# Editing a minibinder against a DUF488 domain-containing protein

The target is a DUF488 domain-containing protein, possibly just one domain of it.

Target sequence: MTDRIRTRRIHDPVSDDDGYRVLVDRVWPRGISKQAAALDEWCRELAPSTELRKWFGHDPERWQGFREAYRDELAQCPEALSRLMEQMEKGRVTLLYSASDREHNQAVVLAEVLAQEWAETMGPNESSSPVCYADQVRDTGANRG

The starting minibinder, 87 residues long: MYLLVEVKKKGNPSEYLQVNLEVDEEGNGEIEPAYVDNEELVKRLKKLVYEFIKKNKKFTKEELEEFLKSKYDEDYIIIVDDLDYFQ

This is the structural model for those sequences.
Amino acid sequence: MTDRIRTRRIHDPVSDDDGYRVLVDRVWPRGISKQAAALDEWCRELAPSTELRKWFGHDPERWQGFREAYRDELAQCPEALSRLMEQMEKGRVTLLYSASDREHNQAVVLAEVLAQEWAETMGPNESSSPVCYADQVRDTGANRG
Amino acid sequence: MYLLVEVKKKGNPSEYLQVNLEVDEEGNGEIEPAYVDNEELVKRLKKLVYEFIKKNKKFTKEELEEFLKSKYDEDYIIIVDDLDYFQ
Repeated sequence: MTDRIRTRRIHDPVSDDDGYRVLVDRVWPRGISKQAAALDEWCRELAPSTELRKWFGHDPERWQGFREAYRDELAQCPEALSRLMEQMEKGRVTLLYSASDREHNQAVVLAEVLAQEWAETMGPNESSSPVCYADQVRDTGANRG
Repeated sequence: MYLLVEVKKKGNPSEYLQVNLEVDEEGNGEIEPAYVDNEELVKRLKKLVYEFIKKNKKFTKEELEEFLKSKYDEDYIIIVDDLDYFQ
């Protein structure tokens, strides 16, 4: 699994490990200043449509329908997805959301989409995967000569 | 009544704003800036919204949206929608 993408609530404290911080809500979170959010990007283009969000209404019975419809919406935004993929090449991207449900929100679905596209881009042609390190020489500054 | 008002100028990301509008049962309105890059944009929007509310005891989000669209030129996108933070 890639560690290049994760989700966090925007209300969680900013972490040095967040990397590129992207808010994926259309509506700005109440009570959070622009400075406190410390965003690198507010990506409204990838947030679910207002109609889809209202239809979902955070109803667990609609979660699978929401996932499918939102993935269809994301397929219409290749430029925004590409921009996030470029950031994933540089380091971690943290998708931020304001919803209280940490498991059933748009950021979870977007993370799945990006992770899938990352794996397809990182297929056999990408050598960033670690190899077995059972006997890796530790570089402690000792003489290697 | 809780509404989201969004004003965006095409091709200029720094002319974007989002405000929350709360109107009580007596027709008093309170505008809370949610996202602002330009204080003059907020000031302009506040003036227009208060003007509208003063003249209209009851209104729909569509009526406010059409009023605001009449005050901005075609380079602006105006959206008035229900604020669903609380749903």

The site centers on a target loop running from Asp25 to Arg30. Around it lie Ile32, Trp42, His58, Ser98 and Ala99 in loops, and Lys34, Arg44, Thr50, Arg53 and Lys54 in helices. All structures and binding effects here are computed, not measured. Each variant edits the binder and is compared with the running best, initially the starting design.

## Variant 1: Phe86 to Leu

Phe86, in the binder's C-terminal loop, has no steady contact with the target. With Leu there, predicted binding is about the same, and the starting design stays. The variant cannot be placed confidently, so its contacts offer no explanation.

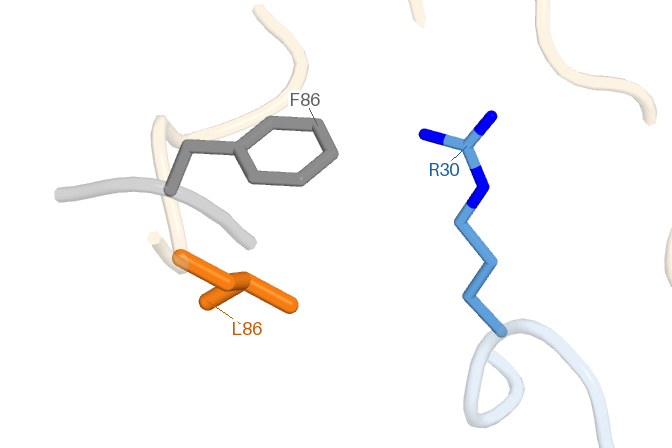
Phe86 to Leu near target Arg30, overlaid on the earlier pose, with the old side chain gray, the new one orange and target residues blue. Here and below, any dashes link polar atoms that lie close in one sampled model; the discussion ignores those that don't recur across predictions.

## Variant 2: Lys8 to Glu

Lys8, on the binder's first strand, makes no lasting target contact. The edit brings a predicted gain and is carried forward.

Glu8 only grazes target Arg44, and binder Gln18 loses its hydrogen bond to the target's Arg26 backbone and its packing on Trp42. The benefit is probably electrostatic, since a negative charge replaces a positive one near an arginine.

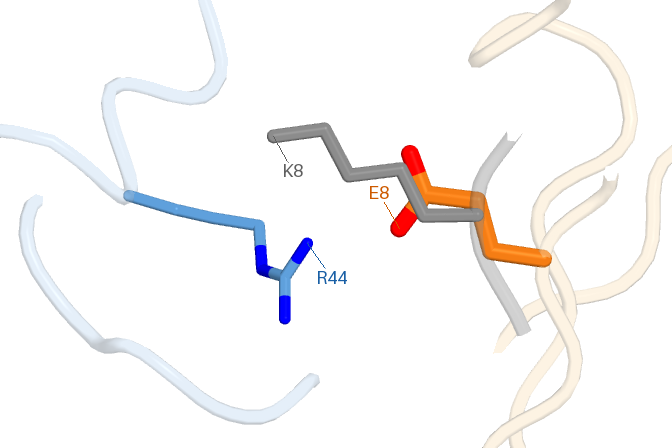
Lys8 to Glu, with target Arg44.

## Variant 3: Tyr2 to Ile, Ile79 to Phe

Tyr2, on the first strand, just brushes target Arg30, as Ile79 on the fourth strand does target Arg26. The modelled interface improves greatly, and both edits join the running best.

Ile2 now packs against Arg30 and Phe79 against Arg26, while binder Glu22 gains a salt bridge to Arg30. Arginine's aliphatic stem and flat guanidinium group both offer packing surface, which may explain the gain. Neither edit can be credited separately.

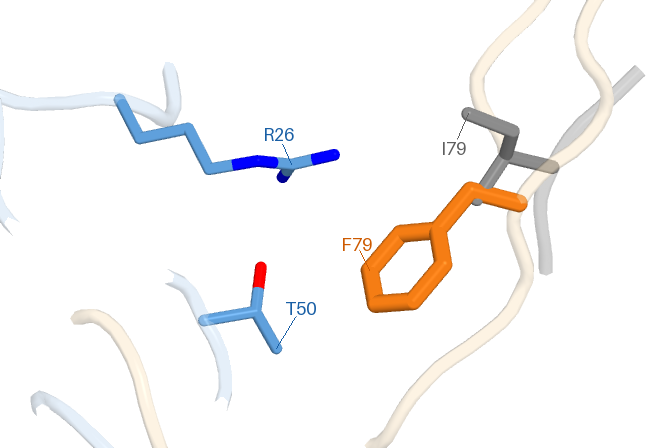
Ile79 to Phe, with target Arg26 and Thr50.

## Variant 4: Leu83 to Phe

Leu83 lies in the C-terminal loop, against target Arg30. This variant is expected to be a weaker binder and is dropped.

Phe83 reaches target Val27 as well as Arg30, but the salt bridge from binder Glu22 to Arg30 disappears. The ring may disturb the arginine enough to outweigh the added packing.

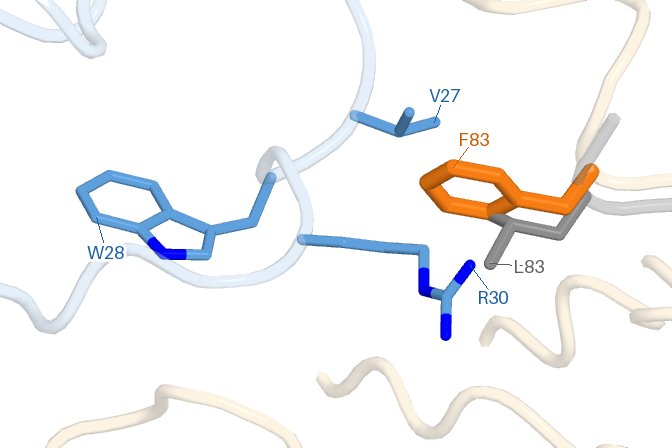
Leu83 to Phe, with target Val27, Trp28 and Arg30.

## Variant 5: Leu4 to Val

Leu4, on the first strand, rests on target Val27. Shortening it is expected to enhance affinity, so Val4 is kept.

Val4 still packs on Val27, and the backbone of binder Tyr85 gains a hydrogen bond to target Arg53. Valine suits strands, and its smaller size may let the binder settle more snugly.

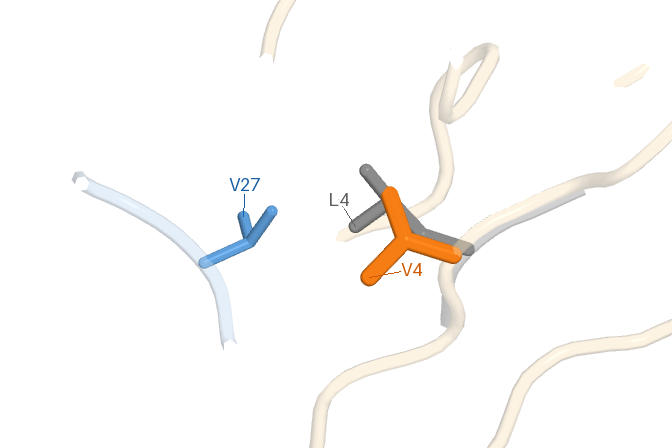
Leu4 to Val, with target Val27.

## Variant 6: Ala34 to Asn, Tyr35 to Phe, Asp84 to Trp, Phe86 to Asn

All of these sit in binder loops. Ala34's backbone hydrogen-bonds to target Trp28, and Tyr35 packs on target Trp28, Lys34 and Trp42. Asp84 has no steady partner, while Phe86 by now lies against target Arg26, Val27 and Thr50, its backbone bonded to Arg53.

The result is a large predicted loss, and the running best stands. No reliable pose emerges. Replacing a well-packed ring with polar Asn86 is a plausible cause, but any of the edits could contribute.

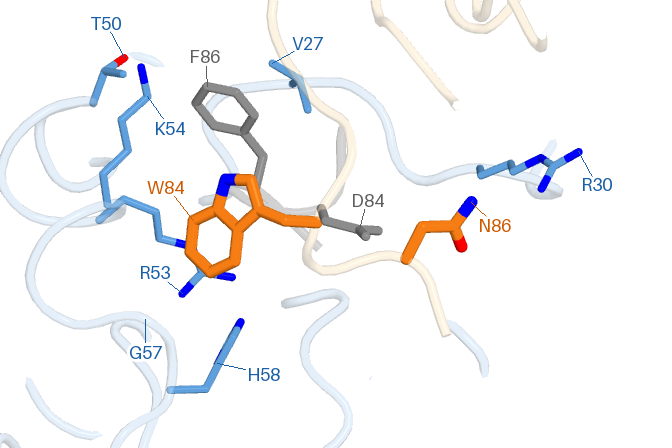
Phe86 to Asn and Asp84 to Trp, overlaid on the earlier pose, with target residues including Val27, Thr50, Arg53 and Lys54.

## Variant 7: Glu8 to Leu

In the running best, Glu8 forms a salt bridge with target Arg44. With Leu, the modelled interface deteriorates, so Glu8 stays.

Leu8 hardly reaches Arg44 and has no charge to pair with it. Together with variant 2, this suggests that the position needs an acid, beyond simply being rid of lysine.

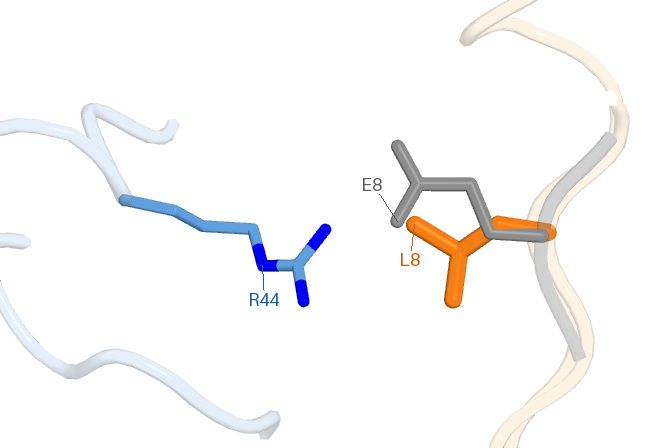
Glu8 to Leu, with target Arg44.

## Variant 8: Phe86 to Leu

The edit from variant 1 returns, with Phe86 now packed on target Arg26, Val27 and Thr50 and backbone-bonded to Arg53. It is expected to reduce affinity sharply and is discarded.

Leu86 holds only Val27, and binder Glu32 loses its salt bridge to target Arg30. Leucine apparently cannot cover the surface the ring does. That would matter little in the starting design, where Phe86 is unengaged, so an edit's effect can depend on its background.

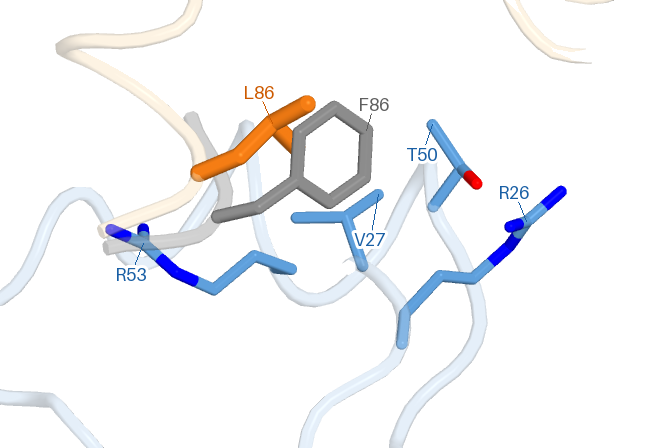
Phe86 to Leu, with target Arg26, Val27, Thr50 and Arg53.

## Variant 9: Tyr16 to Arg, Phe79 to Met

Tyr16, in a binder loop, packs on target Trp42 and Arg44, while Phe79 at this stage lightly touches target Arg26 and Thr50. By the model, the variant is far less likely to bind, and neither edit is kept.

Arg16 retains the packing but brings a positive charge close to Arg44. Met79 only skims target Arg26 and Val27. Repulsion is a likely contributor, though the loss of the ring at 79 may also count.

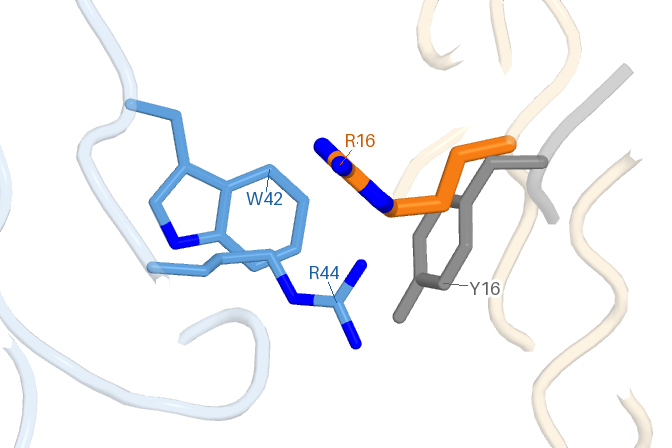
Tyr16 to Arg, with target Trp42 and Arg44.

## Variant 10: Glu6 to His, Tyr16 to Trp, Gln18 to Tyr, Gln87 to Lys

Glu6, on the first strand, pairs with target Arg26 and Arg44, and Tyr16 packs on target Trp42 and Arg44. Gln18, on the second strand, lies against target Trp28 and hydrogen-bonds to its backbone. Terminal Gln87 bonds to that backbone and to target Ser98, packs on Pro29, and uses its own backbone to bond to Arg53 and His58.

A large predicted loss follows, leaving the running best unchanged. The pose is too uncertain to read. Removing an acid and adding a lysine probably suits this basic site poorly, but no edit is isolated.

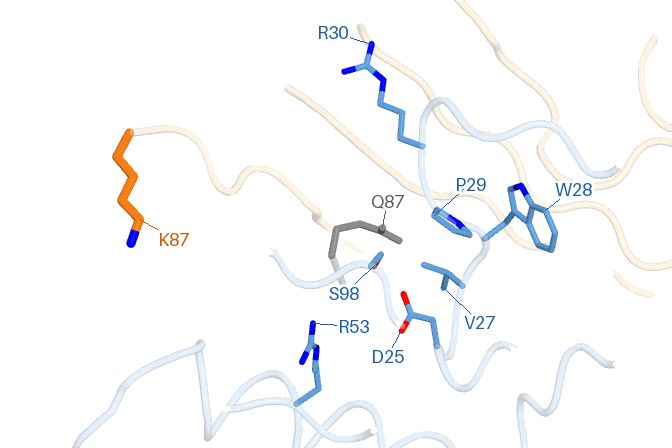
Gln87 to Lys, overlaid on the earlier pose, with target residues including Trp28, Pro29, Arg53 and Ser98.

## Variant 11: Ile2 to Gln, Tyr35 to Met

Ile2 rests on target Arg30, and Tyr35 on target Trp28, Lys34 and Trp42. The modelled interface deteriorates markedly, so both originals remain.

Gln2 hydrogen-bonds to Arg30, Met35 keeps tyrosine's partners, and binder Ala34 adds packing on Trp28. These contacts don't explain the loss. Perhaps flexible side chains fit less firmly than a branched one and a ring.

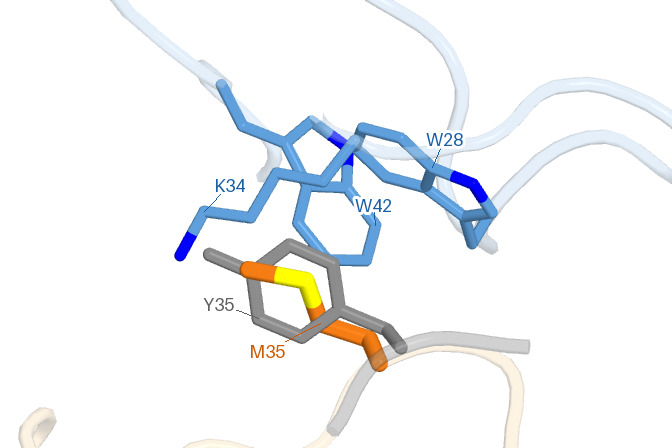
Tyr35 to Met, with target Trp28, Lys34 and Trp42.

## Variant 12: Glu22 to Asp, Asp37 to Glu, Lys46 to Met, Glu65 to Lys

Glu22, on the second strand, forms a salt bridge with target Arg30, as does loop residue Asp37 with target Lys34. Lys46 and Glu65, in the binder's helices, have no steady target contacts. The variant is expected to be a stronger binder and becomes the running best.

The salt bridges survive, and Met46 and Lys65 stay out of contact. Binder Phe79 packs on target Arg26 again, and binder Lys61 no longer crowds the like-charged target Lys54. Altered acid lengths may improve the fit, but the credit belongs to the set.

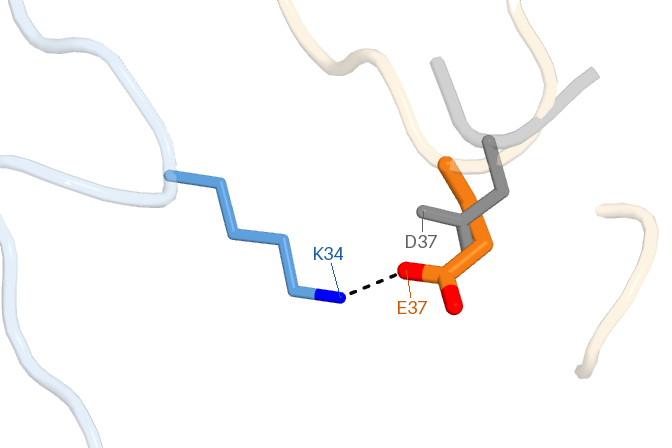
Asp37 to Glu, with target Lys34.

## Variant 13: Tyr16 to Arg

This time Tyr16, still against target Trp42 and Arg44, changes alone. There is a predicted loss, and tyrosine is retained.

Arg16 again keeps the packing while placing like charges together. Binder Lys61 also returns close to target Lys54, and binder Phe86 gains a backbone hydrogen bond to target Ser98. As in variant 9, repulsion from Arg44 is a reasonable explanation.

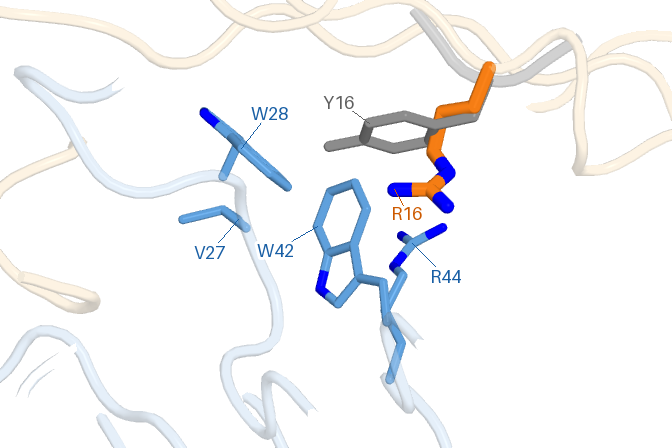
Tyr16 to Arg, with target Val27, Trp28, Trp42 and Arg44.

## Variant 14: Glu8 to Ser, Phe79 to Glu

Glu8 pairs with target Arg44, and Phe79 packs on target Arg26 and Thr50. Together the edits are expected to reduce affinity, and they are set aside.

Ser8 has no steady contact, and Glu79 merely grazes Arg26 without forming a salt bridge. Either change could be responsible, but an acid near an arginine evidently does not guarantee pairing.

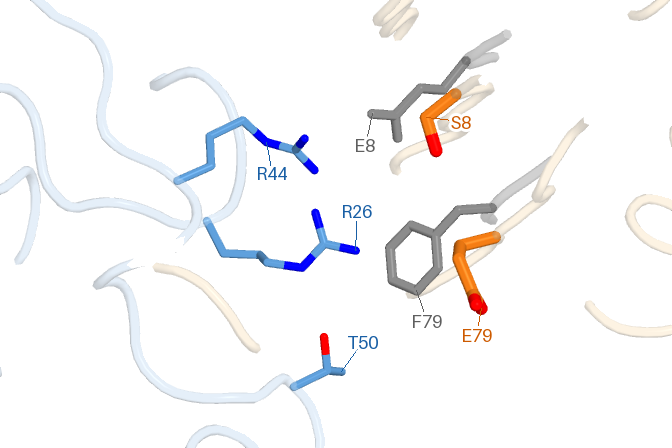
Phe79 to Glu and Glu8 to Ser, with target Arg26, Arg44 and Thr50.

## Variant 15: Glu6 to Lys, Glu32 to Asp, Phe79 to Trp, Gln87 to Val

Glu6 bridges target Arg26 and Arg44, and third-strand Glu32 packs and pairs with target Arg30. Phe79 covers target Arg26 and Thr50, while Gln87 engages target Trp28, Pro29, His58 and Ser98. This variant is expected to be a much weaker binder and goes no further.

Lys6 barely meets target Arg26 and Val27, Asp32 loses Arg30, Trp79 keeps only Thr50, and Val87 keeps only its backbone bond to His58. A new backbone hydrogen bond from binder Pro13 to Arg44 apparently cannot offset these combined losses.

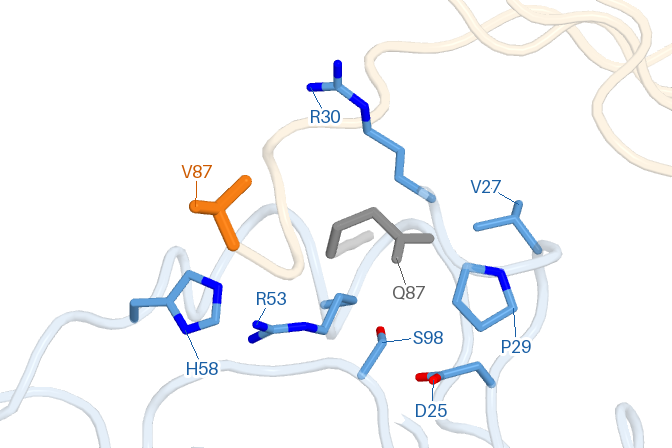
Gln87 to Val, with target residues including Pro29, His58 and Ser98.

## Variant 16: Glu8 to Pro

Glu8 is still salt-bridged to target Arg44. Proline makes binding far less likely, by the model, so Glu8 is kept.

Pro8 has no lasting target contact. It lacks both the charge and a backbone NH, so it may also distort the strand, which would explain a larger drop than with leucine.

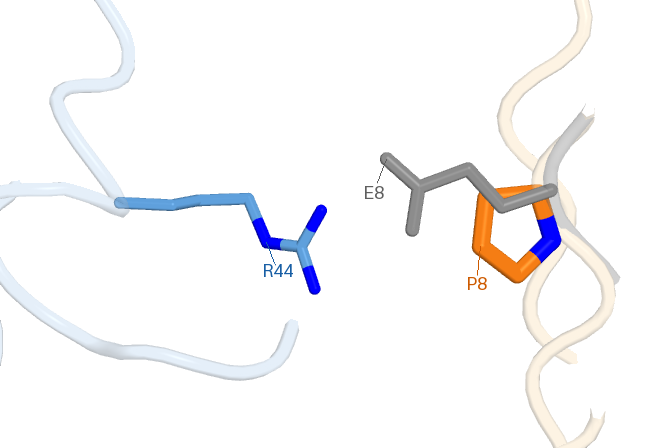
Glu8 to Pro, with target Arg44.

## Variant 17: Tyr35 to Phe, Phe79 to Leu, Tyr85 to His, Phe86 to Asp

Tyr35 packs on target Trp28, Lys34 and Trp42, Phe79 on target Arg26 and Thr50, and Phe86 on target Val27 and Thr50. Tyr85 lies on target Lys54, its backbone bonded to Arg53. The modelled interface deteriorates severely, and the running best holds.

Phe35 keeps its partners, but Leu79 scarcely touches Arg26 and His85 disengages. Asp86 moves to target His58, Ala99 and Ser100, and binder Gln87 gains hydrogen bonds to target Asp25 and Arg26. Binder Ile2 and Val4 lose their packing. New polar contacts seem a poor trade for nonpolar ones, though no single edit can be blamed.

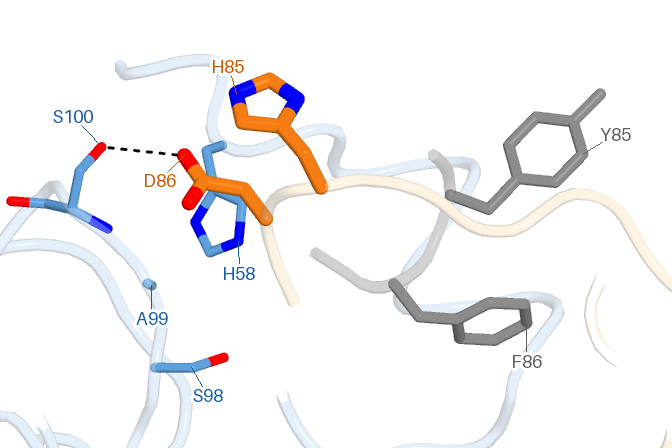
Phe86 to Asp and Tyr85 to His, the old binder overlaid on the new pose, with target His58, Ser98, Ala99 and Ser100.

## Variant 18: Gln18 to Tyr

Gln18 packs on target Trp28 and hydrogen-bonds to its backbone. Tyrosine gives a large predicted loss and is not adopted.

Tyr18 preserves those contacts and adds target Val27, while binder Tyr16 gains a hydrogen bond to target Arg44. Binder Lys61 again approaches target Lys54, but the contacts hardly account for so large a drop. The ring may be too bulky here.

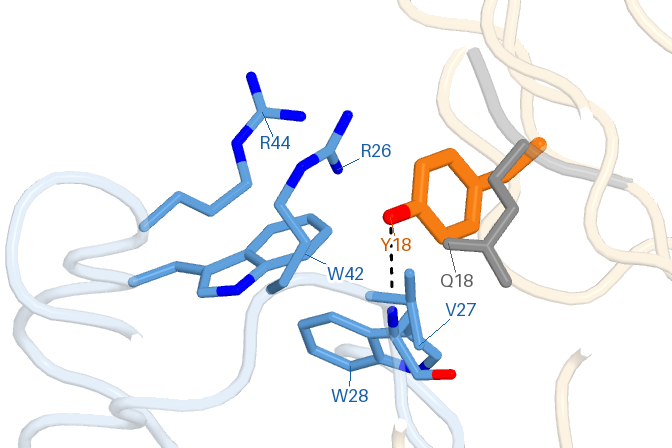
Gln18 to Tyr, with target Arg26, Val27, Trp28, Trp42 and Arg44.

## The final design and what the target wants

The overall best is variant 12, which also carries the edits from variants 2, 3 and 5. It has a confidently modelled interface and is expected to be a far stronger binder than the starting design.

Final sequence: MILVVEVEKKGNPSEYLQVNLDVDEEGNGEIEPAYVENEELVKRLMKLVYEFIKKNKKFTKEELKEFLKSKYDEDYIIFVDDLDYFQ

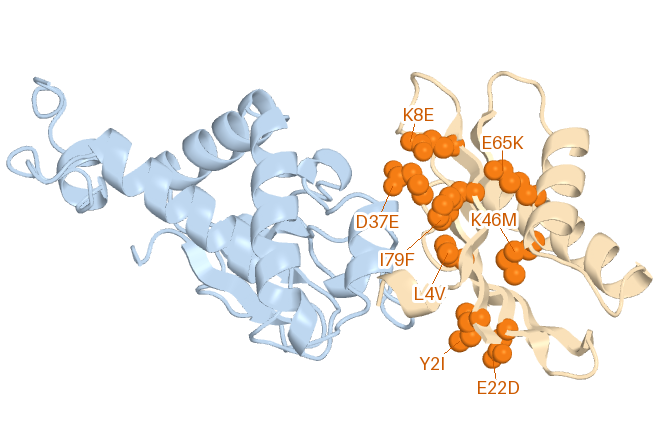
The whole final complex, with the target pale blue, the binder pale orange and side chains that differ from the start as orange spheres.

The predictions favor acids that reach the target's basic residues: binder Glu6 to Arg26 and Arg44, Glu8 to Arg44, Asp22 and Glu32 to Arg30, Glu37 to Lys34, and Asp81 to Lys54. Glu8 has the most direct support.

For packing, they favor compact aliphatic side chains, with binder Val4 on target Val27 and binder Ile2 and Leu83 on target Arg30. Aromatic rings suit the broader patches: binder Tyr16 and Tyr35 around target Trp42, Phe79 and Phe86 around target Thr50, and Tyr85 on target Lys54. Binder Gln18 and Gln87 supply hydrogen bonds to the target's Trp28 backbone, and binder Ala34 bonds to that residue through its own backbone.

The predictions argue against positive charge near target Arg44, proline at binder position 8, large rings at 18 or 83, and shrinking Phe86 once it is engaged. Extra contacts alone are a poor guide, since several variants gain them and still lose predicted affinity.